# An antibody Fv against the helices of Babesia programmed cell death protein 5

A helical surface presents greasy side chains interleaved with flexible polar ones, while most of its backbone is already hydrogen-bonded. A binder must cover the former without burying the latter unpaired. That was the problem posed here by programmed cell death protein 5 from Babesia, possibly represented by a single domain.

Target: MDGMDFNAAAQNAQATAQNKQEEEAKRESLMEARRMTLRTLLTVEAQERLNRIAIVKPDKALKIENYLLQTVFAAGRRNKMDDSELKHLIEVMSGGNTSTISNIKVCCIIR

Starting Fv: VH: EVQLVESGGGLVQPGGSLRLSCAASGFSILFYEIHWVRQAPGKGLEWVASIFPLALTTSYADSVKGRFTISADTSKNTAYLQMNSLRAEDTAVYYCARQTSYGFGYWGQGTLVTVSS VL: DIQMTQSPSSLSASVGDRVTITCRASQSIYISLAWYQQKPGKAPKLLIYSSDKRQSGVPSRFSGSRSGTDFTLTISSLQPEDFATYYCQQSRTPVRTFGQGTKVEIK

Predicted structure:
């Protein structure tokens, strides 16, 4: 193998590693922004419930978080959602009743 | 100052593809819904798609599902609309808009897409 | 999807006239209704949000109201700059829907 082939392979490996670092940094920044935003929307007890769900069922927790950000955050709600409100929301989402979810969105959103 | 600037419009044949860009300034697209709205010549407004990067959510009009993909690159503060399998009825001026608590308060200037043989 | 039926499709009016445009939703959208003004070759401009709230910088001659699923935009005294096309838009659901538009023309 000539030195040009080795140098090109090394440069490609370095570029790939740099791209992977950048993608991970972007992902970490997004997740931190999500955590910080969710902390403003939920009481401590509600956040702890969501944290417990995330340990056992991370996909379910992600869906709950996305819904909170899409509805509660987007509406600019000032009061934090307490644990009983969060439990109710989760029960509605688990029941699959989209009309009830729509009513919650109307209640909380200035659209 | 909040600004949205669309680009990437042009002439394309039926079945072709085109990618539109919505470059945002004065705010971070991470925290806001970005919407695409189109208007065929002489016709009304038609909502196309939305993305909310923070909430990891997208939505599409039935007329474009499976053909169009909305995405965002928060590091470039730009949203994209990838349009595939284009049809004559997709001919329109395409606007991007930012949802506020109050509605679509900020709009770009629009970019023209013409789908014609 | 929620249909928004807007009427009339066009109207002719003179400066100083009171103009009323209506929009009916096919199901309840509560107050989640906005009105936009669009002039030829320009992007739409938000006038009214949450059915009856005026956007900043919009003249007080523009007002909105709601009765159930019926929504009304009123221009109390039409000015030369108000000749445009007006659209209602619901935001109750993630999928947005516009009315067909109302063109306000000079008589």
């Amino acid at each position: 193998m000539d030195g040009m082939d080795f140098n090109a392979a090394a440069q490609n490996a370095q570029a790939t590693a740099q791209n992977k670092q950048e993608e991970e940094a972007k992902r970490e920044s997004l997740m931190e922004a999500r955590r910080m935003t969710l902390r403003t929307l939920l009481t401590v007890e509600a956040q702890e419930r969501l944290n417990r769900i995330a340990i056992v069922k991370p996909d379910k927790a992600l869906k709950i978080e996305n819904y909170l950000l899409q509805t509660v955050f987007a509406a600019g709600r000032r009061n934090k959602m307490d644990d009983s409100e969060l439990k109710h929301l989760i029960e509605v989402m688990s029941g699959g009743n989209t009309s009830t979810i729509s009513n919650i969105k109307v209640c909380c959103i200035i659209r | 100052e909040v600004q949205l600037v669309e680009s990437g419009g042009g002439l394309v044949q039926p079945g072709g593809s085109l990618r539109l860009s919505c470059a945002a300034s004065g705010f971070s697209i991470l925290f806001y819904e970005i919407h695409w709205v189109r208007q065929a010549p002489g016709k009304g407004l038609e909502w196309v798609a939305s993305i909310f990067p923070l909430a990891l959510t997208t939505s599409y009009a039935d007329s474009v599902k499976g053909r169009f993909t909305i995405s965002a690159d928060t590091s470039k503060n730009t949203a994209y609309l990838q349009m595939n399998s284009l049809r004559a009825e997709d001919t329109a001026v395409y606007y991007c808009a930012r949802q506020t608590s109050y509605g679509f308060g900020y709009w770009g200037q629009g970019t023209l897409v013409t789908v014609s043989s | 999807d929620i249909q928004m039926t807007q009427s009339p499709s066009s109207l002719s009016a003179s400066v100083g006239d009171r103009v009323t445009i209506t929009c009916r939703a096919s199901q309840s959208i509560y107050i989640s209704l906005a009105w936009y003004q669009q002039k030829p070759g320009k992007a739409p401009k938000l006038l009214i949000y949450s059915s009856d709230k005026r956007q900043s910088g919009v003249p007080s001659r523009f007002s909105g109201s709601r009765s159930g699923t019926d929504f009304t935009l009123t221009i109390s005294s039409l000015q030369p700059e108000d000749f445009a096309t007006y659209y209602c838009q619901q935001s109750r659901t993630p999928v947005r829907t516009f009315g067909q538009g109302t063109k306000v023309e000079i008589k």

All structures and effects came from computational prediction of the interface, not from measurement. Each mutant was built on, and compared with, the best design so far, called the reference. Numbering is sequential along each chain; binder residues are marked VH or VL, and unmarked residues are the target's.

## CDR-H2 and the surrounding loops

The first mutant combined VH Leu54 to Ile, VH Ala55 to Tyr and VL Ser50 to Leu. VH Leu54 had rested against Ala33, Arg34, Thr37, Leu69 and Phe73, with a backbone hydrogen bond to Arg34. VH Ala55 had met Leu69 and Gln70, and VL Ser50 had grazed Arg111. With these swaps introduced, the predicted verdict was severe impairment. No reliable pose emerged, perhaps because the reshaped CDR-H2 no longer fitted.

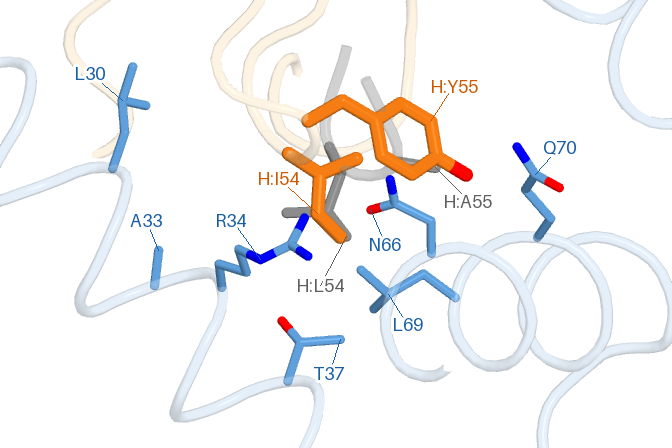
VH Leu54 to Ile and VH Ala55 to Tyr near Arg34, Leu69 and Gln70, with old side chains gray, new ones orange and target residues blue. The close-ups each come from a single predicted structure, whose polar contacts are dashed; the text goes by what most predictions agree on, which may be fewer bonds.

VL Pro94 only brushed Gln70. Introducing VL Pro94 to Asn increased predicted affinity, and this mutant became the reference. The asparagine touched Gln70 just as lightly, but the pose shifted and VH Phe52 gained Leu69. Releasing proline's backbone constraint may have let the Fv settle better.

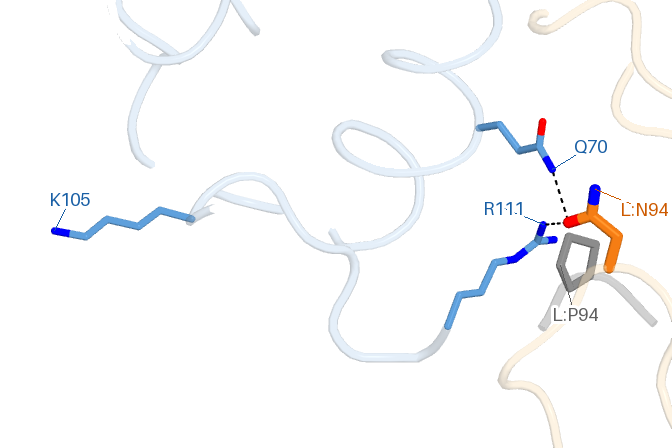
VL Pro94 to Asn near Gln70 and Lys105.

Next came VH Phe52 to Asn, VH Gln99 to Leu and VH Ser101 to Thr. VH Phe52 had covered Leu69, Gln70 and Phe73, VH Gln99 had no stable contact, and VH Ser101 skimmed Ala74 and Ala75. The change hurt modelled binding badly. VH Asn52 only grazed Gln70, and new contacts from VH Leu56 to Leu30 and VL Arg92 to Asn103 did not compensate. Lost aromatic packing was a plausible, though unisolated, cause.

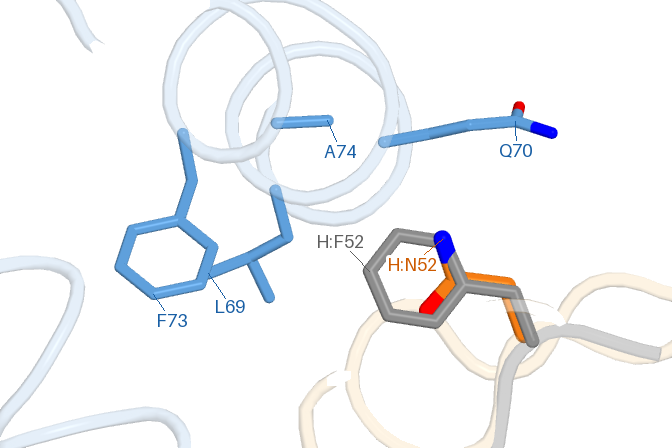
VH Phe52 to Asn beside Leu69, Gln70 and Phe73.

VH Phe52 to Gln and VH Leu54 to Ser replaced two residues that shared Leu69 and Phe73. This mutant was predicted to engage the target far less strongly than the reference. It had no dependable pose, suggesting that polar groups were poor cover for this nonpolar patch.

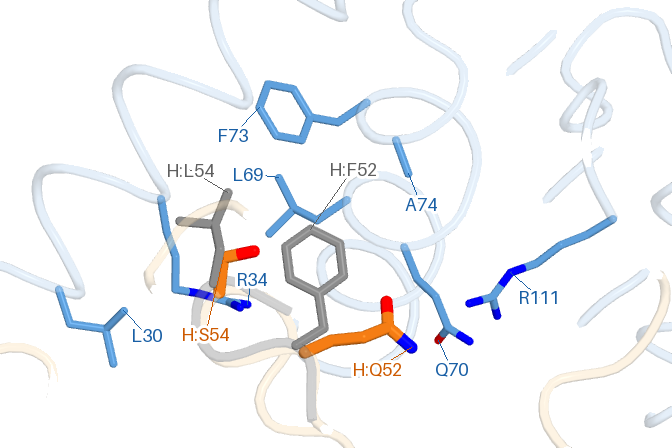
VH Phe52 to Gln and VH Leu54 to Ser, laid onto the earlier pose, near Arg34, Leu69 and Phe73.

The binder was then altered by VH Ala55 to Val alone, where the methyl group lay against Leu69. Its computed grip was greatly loosened. The complex could not be placed with confidence; the spot probably lacked room for a branched side chain.

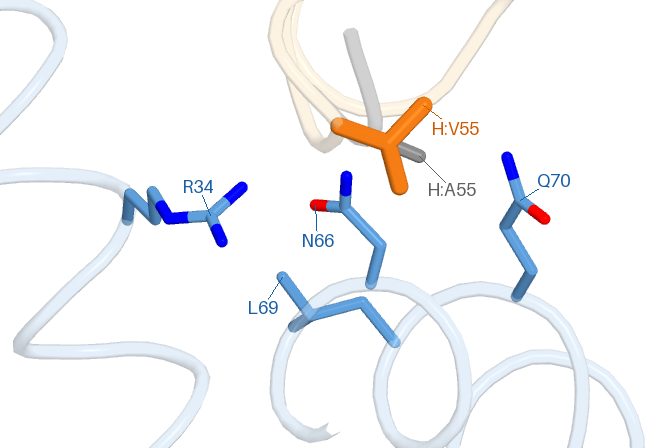
VH Ala55 to Val near Asn66, Leu69 and Gln70.

## The edge at Ala75 and the patch around Leu69

VH Ser101 to Tyr put a ring where serine had skimmed Ala74 and Ala75. Per the model, binding moved downward. The tyrosine only brushed Ala75 and Arg111, although VH Leu56 gained Leu30 and VL Tyr30 gained Val106. The ring apparently found little to lie on, but the contacts did not fully explain the decline.

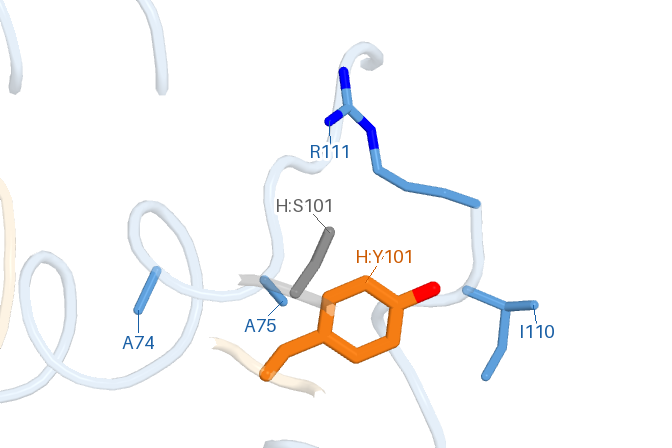
VH Ser101 to Tyr near Ala74, Ala75 and Arg111.

VH Phe52 to Leu and VH Leu54 to Arg again altered both residues covering Leu69 and Phe73. Once they were introduced, the computed verdict was a large impairment, with no trustworthy pose. A positive charge beside Arg34 would be unwelcome, though the missing ring may also have mattered.

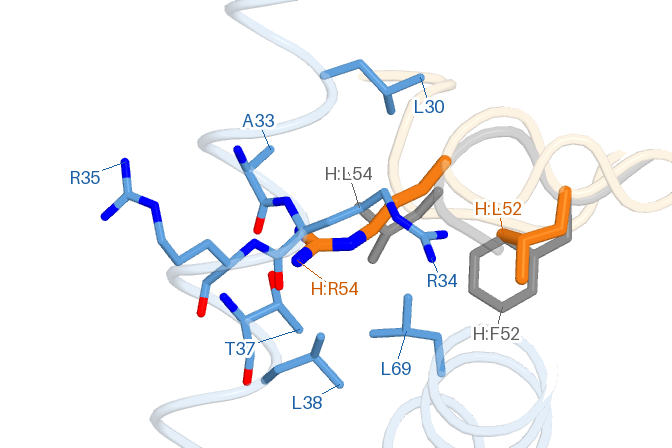
VH Phe52 to Leu and VH Leu54 to Arg, laid onto the earlier pose, near Arg34, Thr37 and Leu69.

VH Leu54 to Met changed only the side chain nestled among Ala33, Arg34, Thr37, Leu69 and Phe73. Introducing it sharply decreased predicted affinity and left the pose uncertain. Methionine is also hydrophobic, so the site seemed to require leucine's forked shape as well as its greasiness.

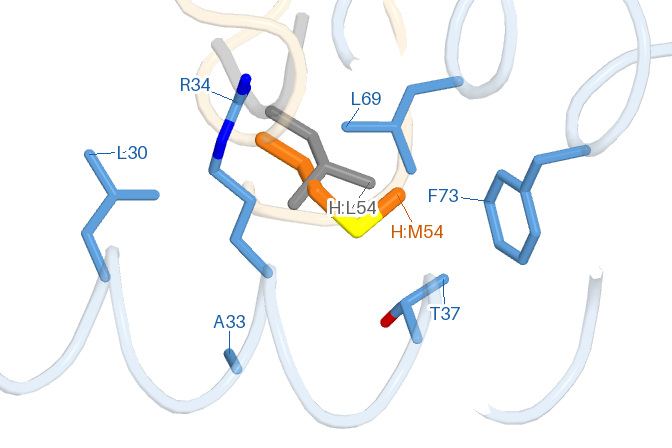
VH Leu54 to Met among Ala33, Arg34, Thr37, Leu69 and Phe73.

VH Leu54 to Ile returned at that site, now with VL Ser91 to Gly and VL Arg96 to Lys, two positions lacking stable target contact. The change hurt predicted binding heavily. The isoleucine kept the hydrogen bond and most of the packing but lost Ala33, while VH Phe52 gained Ala74. Such small differences hardly explained the drop, and the VL swaps could have contributed.

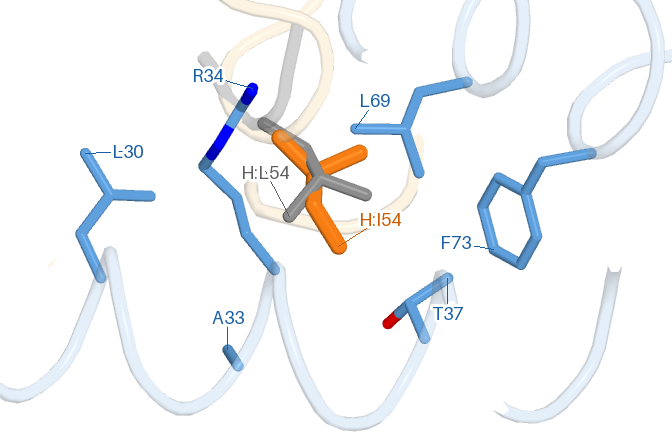
VH Leu54 to Ile among Ala33, Arg34, Thr37 and Phe73.

VH Leu54 to Val shortened the side chain spanning Ala33 to Phe73 across the two helices. In the model, this mutant engaged the target much less strongly than the reference and found no settled pose. Valine, branching next to the backbone like isoleucine, probably could not fill the same space.

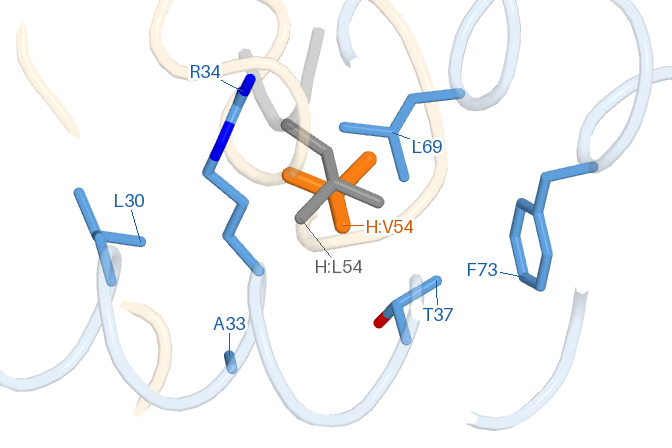
VH Leu54 to Val facing Thr37, Leu69 and Phe73.

The binder next received VH Ala55 to Tyr, at the Leu69 contact, and VL Ser91 to Asp, at a position with no lasting contact. Its predicted grip was drastically loosened. No credible pose remained, consistent with crowding at VH position 55, although the added charge was not tested separately.

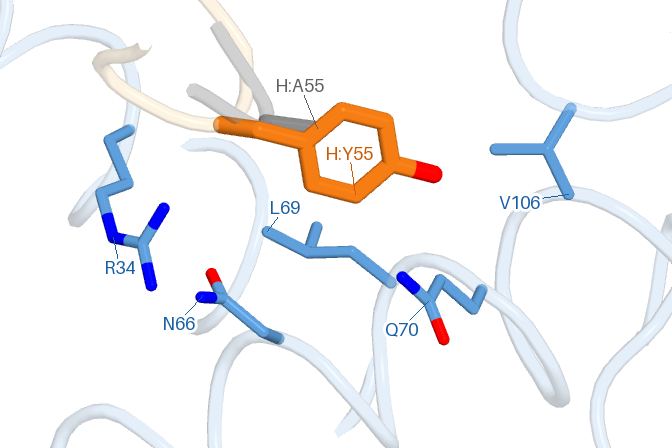
VH Ala55 to Tyr near Arg34, Asn66 and Leu69.

## VL, CDR-H3 and the C-terminal helix

Another mutant joined VH Ser101 to Arg, VL Ser32 to Phe and VL Ser91 to Ala. The first serine had skimmed Ala74 and Ala75, the second had grazed Ile109, and the third had no steady partner. Modelled binding moved upward, making this the reference. VH Arg101 lay against Ala75 and hydrogen-bonded to its backbone, VL Phe32 packed against Lys105, and VL Ala91 stayed clear. Arginine suits exposed carbonyls at a helix end, and a ring suits lysine's hydrocarbon stem, so either could have helped.

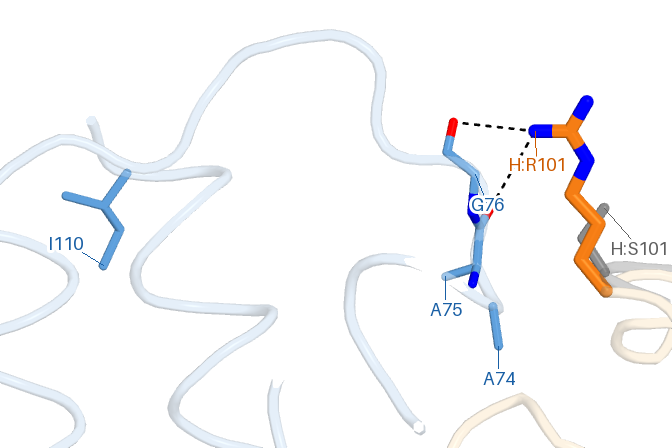
VH Ser101 to Arg near Ala74, Ala75 and Gly76.

VH Glu33 to Ala, VH Gly103 to Ser and VL Ile31 to Asn followed; of the old residues, only the glutamate touched the target, lightly, at Gln70. With these swaps the predicted verdict was improvement, and all were carried forward. None of the new residues made a stable contact, but VH Tyr102 gained Thr71 while VH Thr57 lost Gln70. The benefit seemed indirect, perhaps from repositioning CDR-H3 or removing a poorly paired charge.

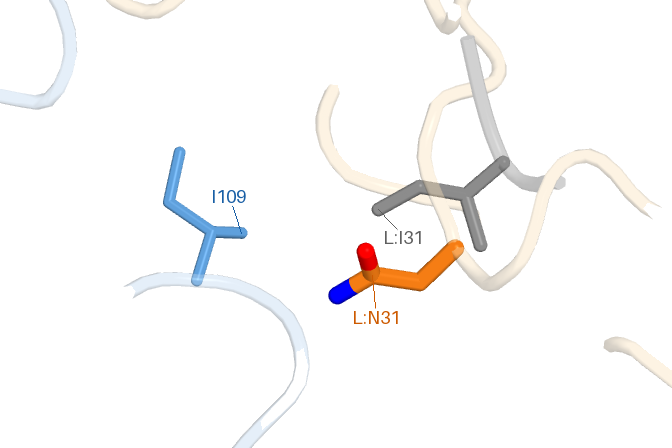
VL Ile31 to Asn near Ile109.

VH Leu56 to Asn was paired with VL Tyr30 to Gln. The leucine had leaned on Arg34, whereas the tyrosine had no consistent contact. Introducing the pair greatly decreased computed affinity. The Fv took a different pose, with VH Asn56 off the target and VL Gln30 hydrogen-bonded to Glu48. Losing nonpolar cover on the Arg34 stem may have unseated it.

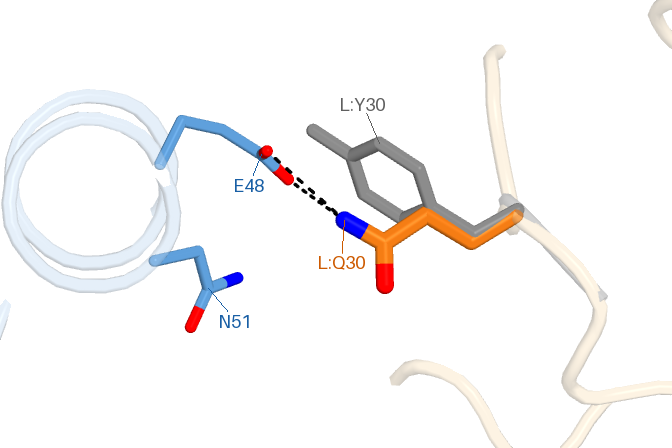
VL Tyr30 to Gln near Glu48 and Asn51, with the old binder laid onto the new pose.

VL Arg92 to Tyr and VL Asn94 to Glu came together. The arginine had brushed Ile104 and Lys105, and the asparagine by now hydrogen-bonded to Gln70. The change helped predicted binding and gave a new reference. VL Tyr92 packed against Ser102 and Val106 and made backbone hydrogen bonds to Ser102 and Lys105, while VL Glu94 met Ile101. VL Ala91 also bonded to Lys105 through its backbone, VL Tyr30 reached Val106, and VH Thr57 regained Gln70. Added ring surface and less positive charge near Lys105 probably drew the loop closer.

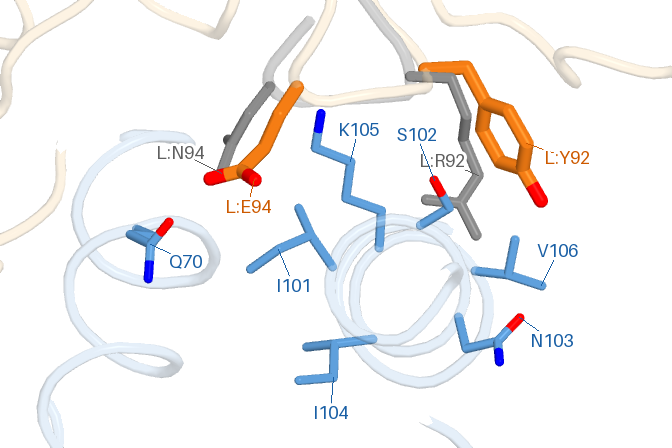
VL Arg92 to Tyr and VL Asn94 to Glu along Ile101, Ser102, Lys105 and Val106.

## CDR-H3 and the flanks of the site

VH Leu30 to Asp, VH Arg101 to Met and VH Tyr102 to Met formed the next mutant. VH Leu30 had grazed the target's Leu30 and Ala33, and VH Arg101 shared a backbone-to-backbone hydrogen bond with Ala74. VH Tyr102 had bonded to the Thr71 backbone and packed against Thr71, Ala75 and Lys105. The mutant was predicted to engage far less strongly than the reference. VH Asp30 met Leu30, both methionines packed only on Ala75, and VL Tyr30 and VL Phe32 lost contacts with the C-terminal stretch. CDR-H3 had likely been bracing both parts of the interface.

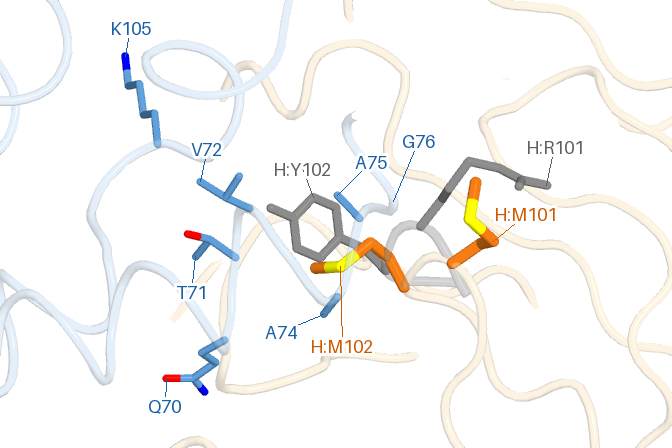
VH Arg101 to Met and VH Tyr102 to Met near Thr71, Ala74, Ala75 and Lys105.

The binder was altered by VH Leu56 to Glu and VH Gln99 to Tyr, where leucine had leaned on Arg34 and glutamine had skimmed Ala74. Its modelled grip was severely loosened, leaving no reliable pose. A possible salt bridge to Arg34 apparently could not replace the packing, or the tyrosine disturbed CDR-H3.

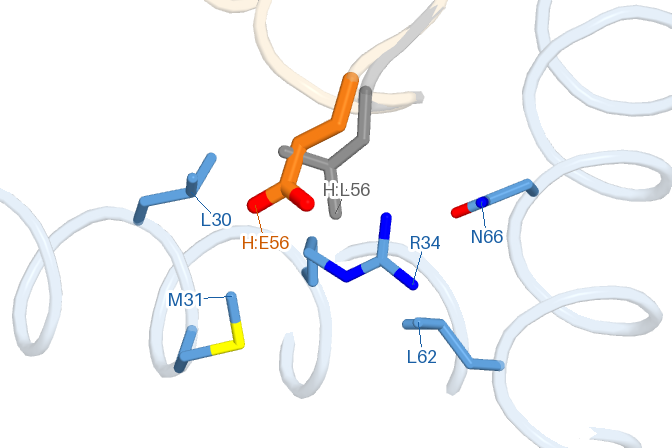
VH Leu56 to Glu, laid onto the earlier pose, near Leu30, Met31 and Arg34.

VH Gln99 to Leu and VL Asn31 to Arg replaced light contacts with Ala74 and Ile110, respectively. Per the model, binding moved steeply downward. Neither new residue held the target; VH Phe31 lost Ala33, VL Phe32 lost Ile110, and VL Tyr92 lost its bond to Ser102. These scattered losses suggested disturbed loop geometry.

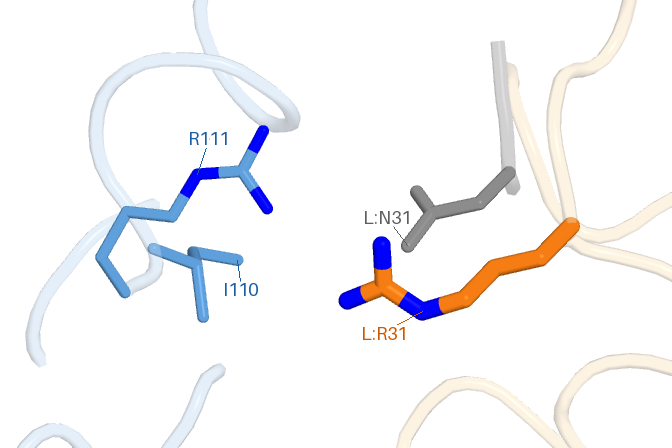
VL Asn31 to Arg near Ile110 and Arg111.

## The assembled interface

The best design was the mutant that added VL Tyr92 and VL Glu94. It also carried VH Ala33, VH Arg101, VH Ser103, VL Asn31, VL Phe32 and VL Ala91. Its interface was modelled confidently, and its predicted binding far exceeded that of the start.

Final Fv: VH: EVQLVESGGGLVQPGGSLRLSCAASGFSILFYAIHWVRQAPGKGLEWVASIFPLALTTSYADSVKGRFTISADTSKNTAYLQMNSLRAEDTAVYYCARQTRYSFGYWGQGTLVTVSS VL: DIQMTQSPSSLSASVGDRVTITCRASQSIYNFLAWYQQKPGKAPKLLIYSSDKRQSGVPSRFSGSRSGTDFTLTISSLQPEDFATYYCQQAYTEVRTFGQGTKVEIK

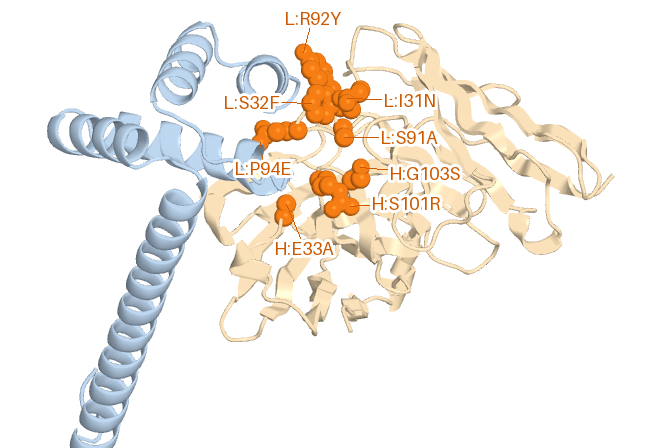
The final complex, with the target pale blue, the binder pale orange and side chains differing from the start as orange spheres.

The predictions favored a closely fitted nonpolar core around Leu69 and Phe73: leucine specifically at VH position 54 and a small alanine at VH position 55. On less direct evidence, they favored keeping VH Phe52 over that patch and VH Leu56 along Arg34. In CDR-H3 they favored VH Arg101 and VH Tyr102, hydrogen-bonding to the target backbone at Ala74 and Thr71. Across Ser102, Lys105, Val106 and Ile110 they favored the aromatic set of VL Tyr30, VL Phe32 and VL Tyr92, although none was tested alone.

They disfavored polar or reshaped side chains in the CDR-H2 core, even conservative ones at VH positions 54 and 55, as well as tyrosine at VH position 101 and every combination that replaced VH Gln99.